The starting design is a nanobody modelled against a BFN domain-containing protein from a Planctomycetota bacterium, where it lies across a patch of strands, helices and loops. All structures here are computed, and the effect of each mutation is judged from a predicted interface rather than measured.

Target sequence: MSRTLAHVTKLVQVDGHSHQLLHISEVDGERTLEVMIERNALIAIRSALVGEKNTRPITSDLCTSIIHGLNGTVHETEIHHFDNGTYFAELRLSDSSGKAISIDCRPSDAIAVCLQVNAPIYISETVWDKV

Starting nanobody: QVQLVESGGALVQPGGSLRLSCAASGFTLRHYVMRWYRQAPGKEREWVAGMSSYGIFTSYEDSVKGRFTISRDDARNTVYLQMNSLKPEDTAVYYCNVYRGRDYWGQGTQVTVSS

This is the structural model for those sequences.
């Protein structure tokens, strides 16, 4: 199925509001998604984008540590579905034997994990067609 | 094989400037988060600056904001740290870093700021 490589291009912090905006754009194109995310997710993504260490591990740090502690590998995420204002992502990884594992995930969580380990972010053409 | 090689460290007077270079091989650096760390004698290695893949986002440790600038040259597969208004507390070995399945570090380059 067709999909495009994407990256985070903008984080919009809205003062006094719990919901923030994440802009995800094609690497080699002009299309952009805007995804509403929670403030804690924005903090995790901002930190991961620049490789800044948190004083204490946050949830996405813990997720990455668990995966690596079990000898797993994070391969990618894909935002593959959009329905009634909600984006759906998969976090794709393998276990220690190389077995493929796909985990349903909020885009913001999957992106934070992938940024920490420099794994690619994809958006399906199906999602692009609906926005 | 992934390699990172830092250069440009020197002895400079307070208020001086230096530009550090980190030449990368074995991967295309523009697709990765690139980071600068430093380690003063007897201290833990600390994050100094980071740059997102494709260079859209940069961030700096508070004590270096406004004085240090991270940049990249994709054609040379090299990341830079421009250090201005150097202070004695900037004295450290400076390392560049990339995570690619694991952390890779260079050998470091010594920066000494002393009168």
């Amino acid at each position: 199925m067709s999909r495009t490589l994407a990256h985070v291009t903008k984080l919009v912090q809205v003062d006094g509001h719990s919901h923030q905006l994440l802009h995800i754009s094609e690497v080699d194109g002009e299309r952009t998604l805007e995804v509403m995310i929670e403030r804690n997710a924005l903090i995790a993504i901002r930190s991961a984008l620049v490789g800044e260490k948190n004083t204490r591990p946050i949830t996405s740090d813990l997720c990455t540590s668990i995966i690596h502690g079990l000898n797993g590998t994070v391969h990618e995420t894909e935002i593959h579905h959009f329905d009634n204002g909600t984006y759906f992502a998969e976090l794709r990884l393998s276990d220690s034997s190389g077995k493929a594992i796909s985990i349903d995930c909020r885009p913001s969580d999957a992106i934070a994990v992938c940024l920490q380990v420099n794994a690619p972010i994809y958006i399906s053409e199906t999602v692009w067609d609906k926005v | 094989q992934v390699q990172l090689v830092e250069s440009g460290g020197a002895l400079v007077q307070p208020g001086g400037s230096l530009r550090l270079s980190c030449a990368a091989s074995g991967f295309t650096l523009r697709h990765y988060v690139m980071r600068w760390y430093r380690q003063a004698p007897g201290k833990e290695r600390e994050w100094v600056a980071g740059m997102s893949s494709y260079g859209i986002f940069t961030s700096y440790e508070d004590s270096v904001k406004g004085r240090f600038t991270i940049s990249r040259d994709d054609a040379r597969n090299t990341v830079y740290l421009q250090m201005n208004s150097l202070k004695p507390e900037d004295t450290a070995v400076y390392y560049c870093n990339v995570y690619r399945g694991r952390d890779y570090w260079g050998q470091g380059t010594q920066v000494t700021v002393s009168s």

Residues are numbered sequentially along each chain, not by an antibody scheme. In CDR1, V33 rests on target L49 and V50, Y32 lies against target N118, and R35 hydrogen bonds to the backbone of target G51, as does framework W47. In CDR2, Y54, I56 and F57 cover the target strand from H7 to L11, while S52 and S59 meet target L49 and V50, respectively. In CDR3, Y99 hydrogen bonds to target H68.

Each variant is made from, and compared with, the parent sequence, meaning the best design so far. All mutations are in the binder.

## Variant 1

What happens when R35H, F57L and Y99S change all three CDRs at once?

Prediction: The variant ranks far lower, and no reliable complex emerges. In the parent sequence, R35 bonds to target G51, F57 spans target V8 to L11 and L49, and Y99 bonds to target H68. The shorter replacements may fail to reach these partners, but their effects cannot be separated.

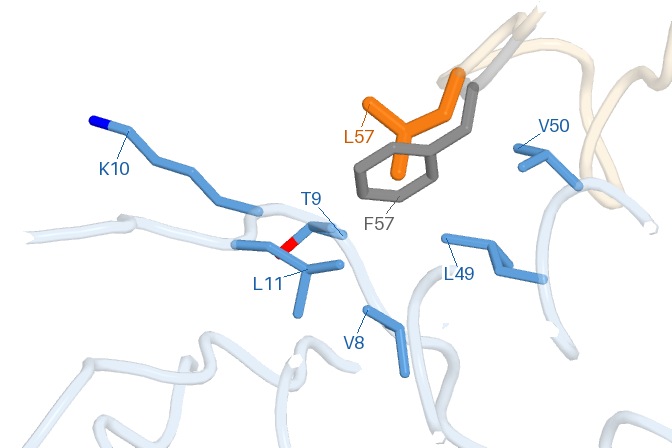
F57L is shown beside target V8, T9, K10, L11, L49 and V50, with the old side chain gray, the new one orange and target residues blue. The close-ups each come from a single predicted structure, whose polar contacts are dashed; the text follows the consensus of the predictions, so the two can differ.

## Variant 2

How does the design fare with V33I, S52N and Y54S?

Prediction: It is expected to be a much weaker binder, with no dependable placement on the target. V33 and S52 normally share target L49, and Y54 leans on target H7 and V27. Losing that ring or crowding the leucine could be responsible, though no single mutation can be blamed.

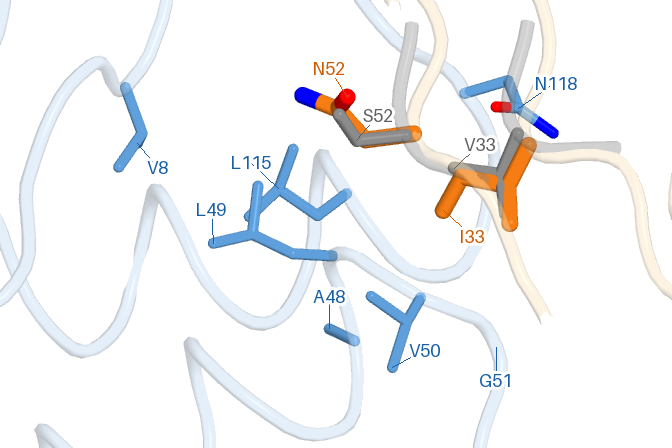
V33I and S52N are shown near target L49, V50, L115 and N118.

## Variant 3

What do Y32L, G50D and F57Y do together?

Prediction: Predicted binding is far weaker, and the pose is uncertain. Binder G50 only grazes target V50, so aspartate may force a charge against a nonpolar surface. The variant also removes the ring lying on target N118 and adds a hydroxyl near target L11 and L49.

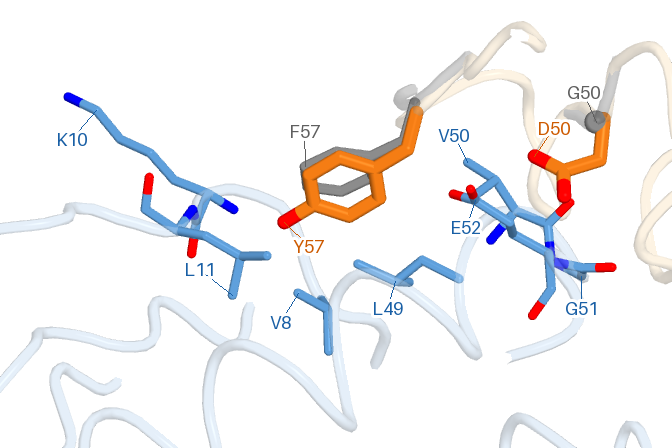
F57Y and G50D are laid onto the parent sequence's pose, near target L11, L49, V50 and G51.

## Variant 4

What follows from making CDR2 more polar with Y54Q, I56Q and F57E?

Prediction: The variant underperforms badly in silico and cannot be placed with confidence. The original side chains cover the target strand and reach target V27 and L49. Flexible, polar replacements probably cannot supply the broad packing surface of the two aromatic rings.

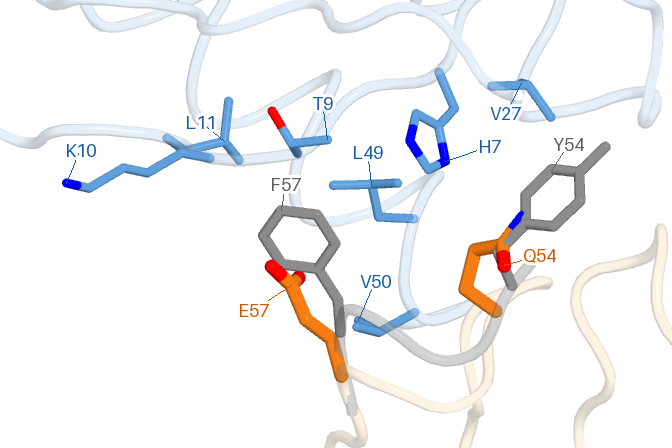
F57E and Y54Q are shown with target H7, T9, L11, V27 and L49.

## Variant 5

Where does the combination of H31N, I56F and Y99S rank?

Prediction: It ranks far below the parent sequence, with its binding geometry unresolved. H31 only brushes target N118, whereas I56 sits on target H7 and T9, and Y99 on target H68 and V117. Y99S also appears in variant 1, which makes it a suspect, but added bulk at position 56 could matter too.

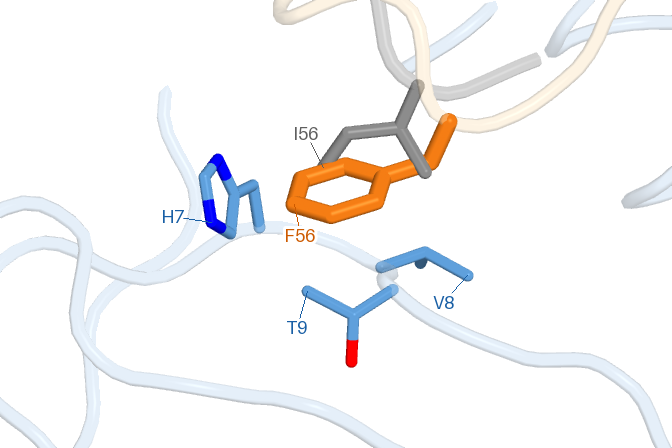
I56F is shown beside target H7, V8 and T9.

## Variant 6

What does V33I do on its own in CDR1?

Prediction: This variant is predicted to bind more tightly. Like valine, isoleucine rests on target L49 and V50 and keeps the backbone hydrogen bond with target N118, but it also packs against N118. The extra carbon seems to fill spare room, and V33I alone evidently does not explain variant 2. It joins the parent sequence.

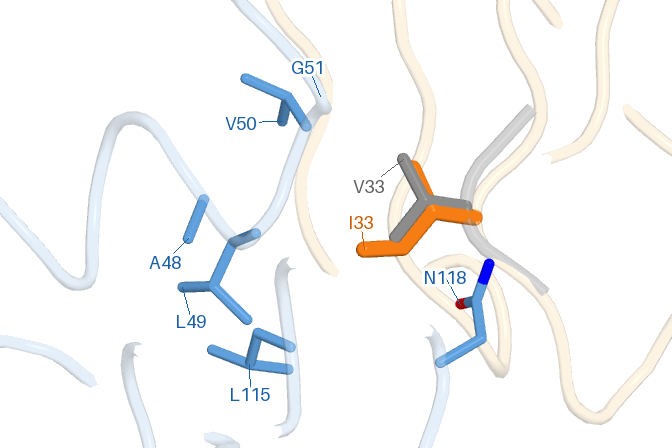
V33I is shown among target L49, V50, L115 and N118.

## Variant 7

How do Y32T, G50S and Y99H affect the new parent sequence?

Prediction: Binding is predicted to be much weaker, and no trustworthy pose is found. Binder Y32 and Y99 ordinarily lie against target N118 and V117, with Y99 also bonding to target H68. Smaller residues may leave this patch uncovered, while serine may crowd target V50.

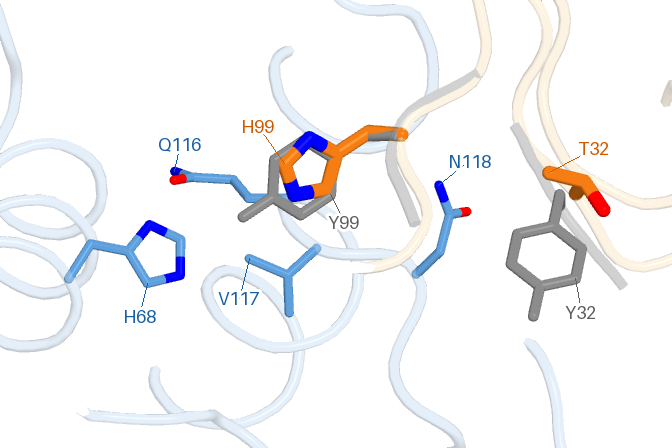
Y99H and Y32T are shown with target H68, Q116, V117 and N118.

## Variant 8

What comes of the larger side chains in Y32W, I33R and S52Y?

Prediction: The design ranks far lower and has no clear docking position. Arginine puts a charge where I33 meets target L49 and V50, tyrosine needs far more room than S52 beside target L49, and tryptophan enlarges the ring at target N118. Crowding and buried charge are both plausible causes.

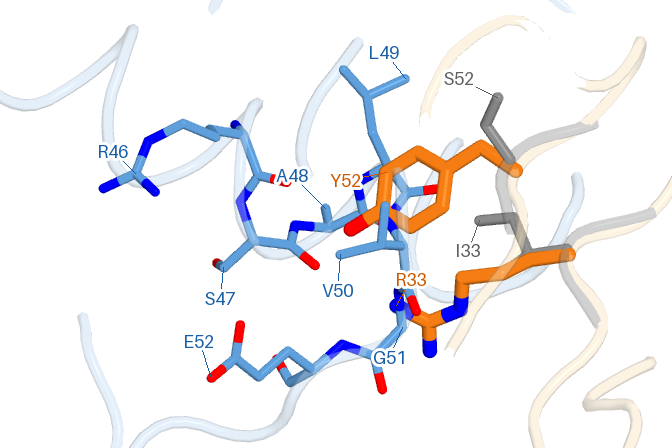
I33R and S52Y are overlaid on the parent sequence's pose, beside target R46 through E52.

## Variant 9

What is the effect of I56D, which puts an acid in CDR2?

Prediction: It outperforms the parent sequence in silico. I56 touches target T9, and aspartate keeps that contact while adding a hydrogen bond to target H7. Histidine and threonine make this side of the strand fairly polar, which may explain why a carboxylate suits it. I56D is carried forward.

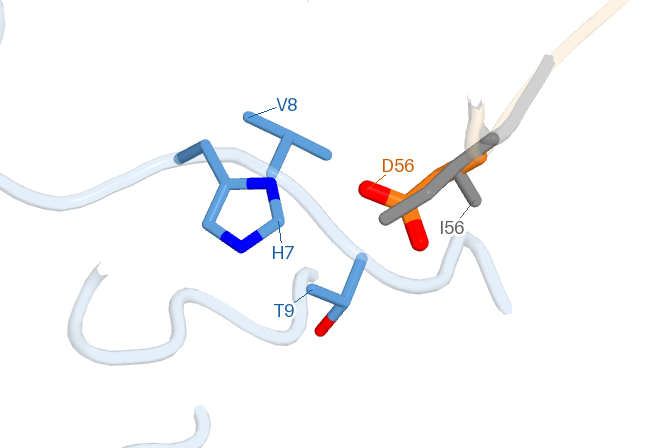
I56D is shown next to target H7, V8 and T9.

## Variant 10

How does the design respond to H31Y, R35K and D56V?

Prediction: It is expected to be a stronger binder. Y31, like the histidine before it, only skims target N118. K35 stays against target G51 without arginine's hydrogen bond, and V56 stays on target T9 without the bond to H7.

Meanwhile, binder W47 gains packing on target V50 and G51 and a hydrogen bond to the V50 backbone. Better seating of this tryptophan may outweigh the lost bonds, although this comparison cannot credit any one mutation. All three enter the parent sequence.

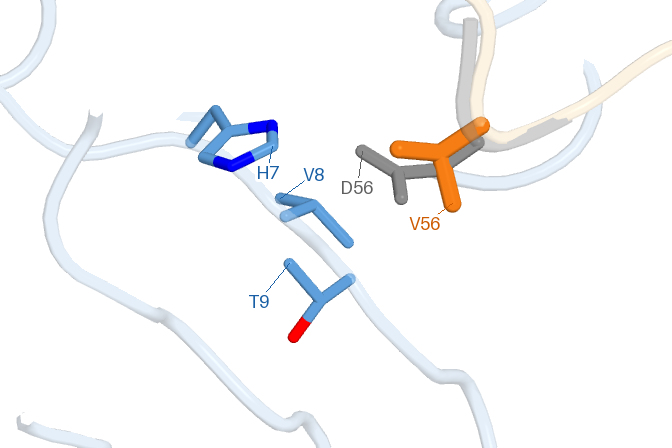
D56V is shown against target H7, V8 and T9.

## Variant 11

What does I33P do to the CDR1 interface?

Prediction: The variant is predicted to bind far more weakly. I33 now packs against target L49, V50 and L115 and makes a backbone hydrogen bond with N118, whereas proline merely rests on N118. Binder R30 also loses its salt bridge to target D28, and Y99 its backbone bond to target N118. Proline lacks an amide hydrogen and restricts the backbone, so it probably unsettles the loop as well as removing packing.

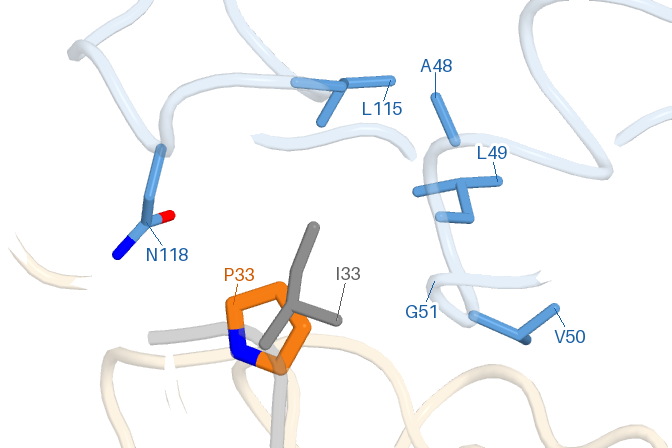
I33P is shown among target L49, V50, L115 and N118.

## Variant 12

How does G50R, at the start of CDR2, compare?

Prediction: It ranks much lower, with no convincing complex. The glycine makes only glancing contact with target V50, but its lack of a side chain may be what lets the surfaces approach. A long, charged arginine would probably hold them apart.

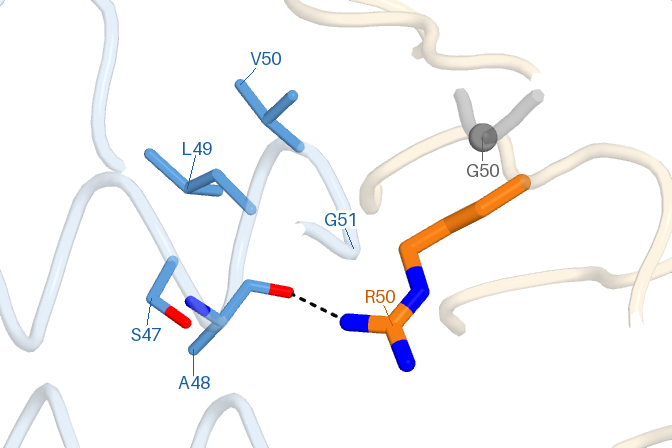
G50R is shown near target S47 through G51.

## Variant 13

What happens with S52K in CDR2?

Prediction: Predicted binding is much weaker, and the new contacts cannot be read reliably. Serine fits against target L49. Lysine likely needs more room than is available, and leucine offers nothing to balance its charge.

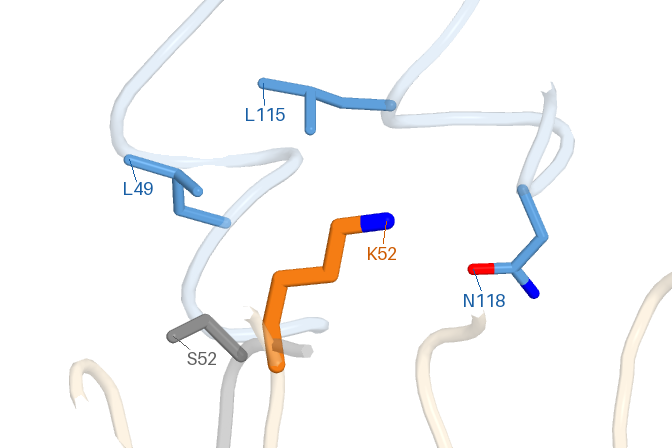
S52K is shown with target L49, L115 and N118.

## Variant 14

What about G50N, which adds a neutral side chain?

Prediction: It underperforms by a wide margin in silico, leaving the pose in doubt. Asparagine is uncharged and smaller than arginine, yet it fares similarly. This suggests that space beside target V50 is the main constraint.

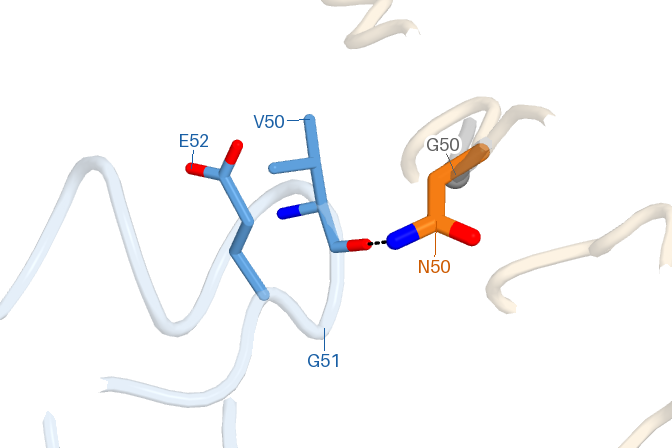
G50N is shown beside target V50, G51 and E52.

## Variant 15

Where do R30G, I33P and T58N leave the design?

Prediction: It is expected to be a far weaker binder and lacks a well-defined pose. R30G removes the charge that pairs with target D28, while T58N alters a marginal contact with target V50. I33P is already very costly alone, so the result says little about the other two.

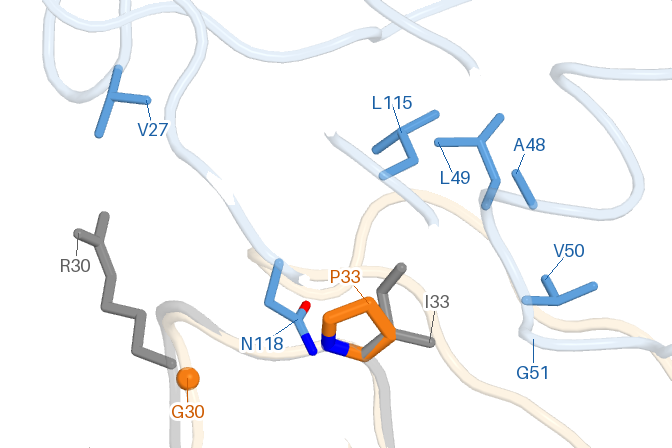
I33P and R30G are placed on the parent sequence's pose, near target V27, L49, V50, L115 and N118.

## Variant 16

How does the single mutation S52R perform?

Prediction: It ranks far lower, without a credible bound arrangement. As with lysine, a long cation replaces the compact serine beside target L49. Both results suggest a tight site, though they do not distinguish size from charge.

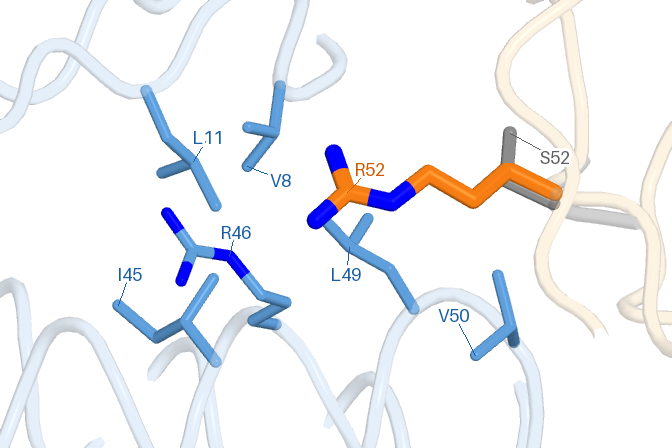
S52R is superimposed on the parent sequence's pose, near target V8, L11, I45, R46 and L49.

## Variant 17

What happens when K35R restores the original CDR1 residue?

Prediction: The variant is predicted to bind more weakly. Arginine regains its hydrogen bond to the backbone of target G51, but binder W47 loses its bond and packing with target V50, and I33 loses target L115. This isolates lysine as the preferred residue in this sequence, perhaps because it lets its neighbours settle closer. A new hydrogen bond has to be weighed against what is lost around it.

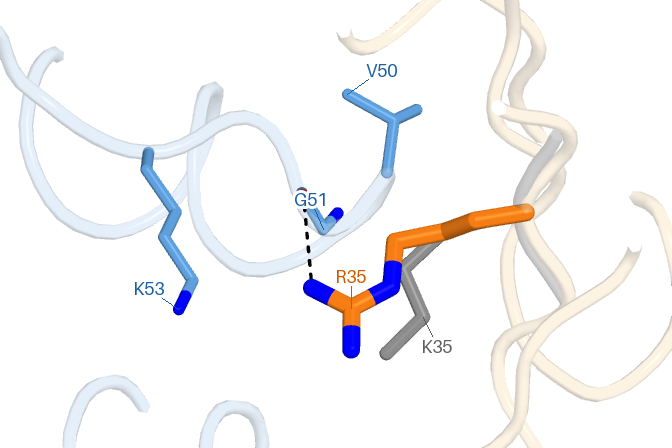
K35R is shown with target V50, G51 and K53.

## Variant 18

What does F57R do in CDR2?

Prediction: Predicted binding is far weaker, and the nanobody's position becomes uncertain. The phenyl ring bridges the target strand from V8 to L11 and the helix at L49. Arginine probably matches neither the shape nor the largely nonpolar character of that site.

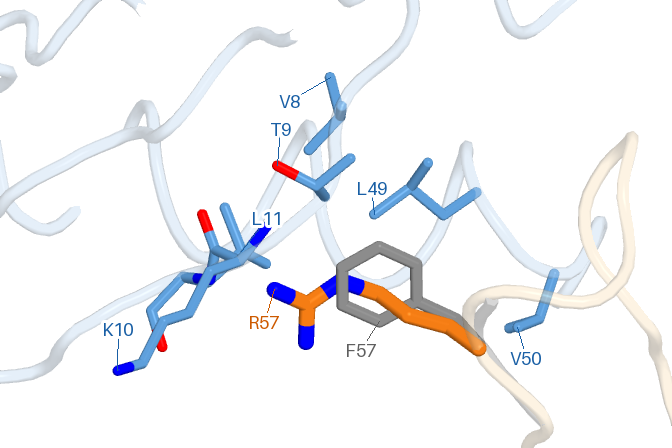
F57R is laid onto the parent sequence's pose, beside target V8 through L11, L49 and V50.

## The resulting design

The best design is variant 10, which ranks far higher than the start and carries H31Y, V33I, R35K and I56V, the last by way of aspartate. Its interface is predicted with confidence.

Final sequence: QVQLVESGGALVQPGGSLRLSCAASGFTLRYYIMKWYRQAPGKEREWVAGMSSYGVFTSYEDSVKGRFTISRDDARNTVYLQMNSLKPEDTAVYYCNVYRGRDYWGQGTQVTVSS

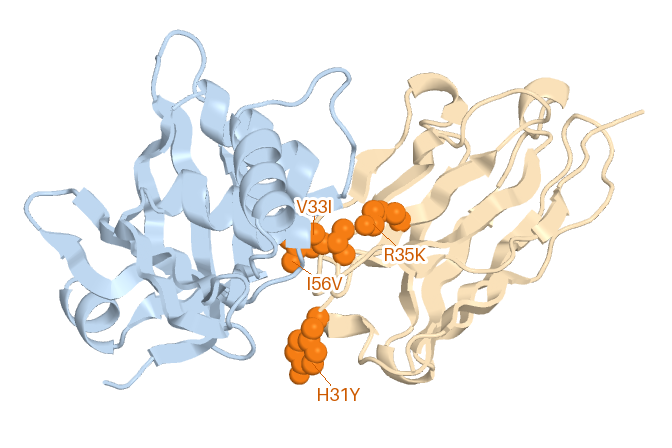
The whole final complex is shown with the target pale blue, the binder pale orange and the side chains that differ from the start as orange spheres.

The predictions favor a nonpolar core around target L49 and V50. On the binder, that means isoleucine at 33 with its backbone bond to target N118, phenylalanine at 57, and framework W47 seated on target V50 and G51, with lysine preferred to arginine at 35.

Around this core, the best design keeps R30 paired with target D28, Y32 on target N118, Y54 on target H7 and V27, S59 on target V50, and Y99 bonded to target H68, though none of these is tested alone. Binder position 56 appears more permissive, since aspartate and valine both occur in higher-ranking variants.

The predictions also favor keeping binder G50 and S52 small. The changes to avoid are bulk at 50, long cations at 52, proline at 33, and a charged side chain in place of the ring at 57.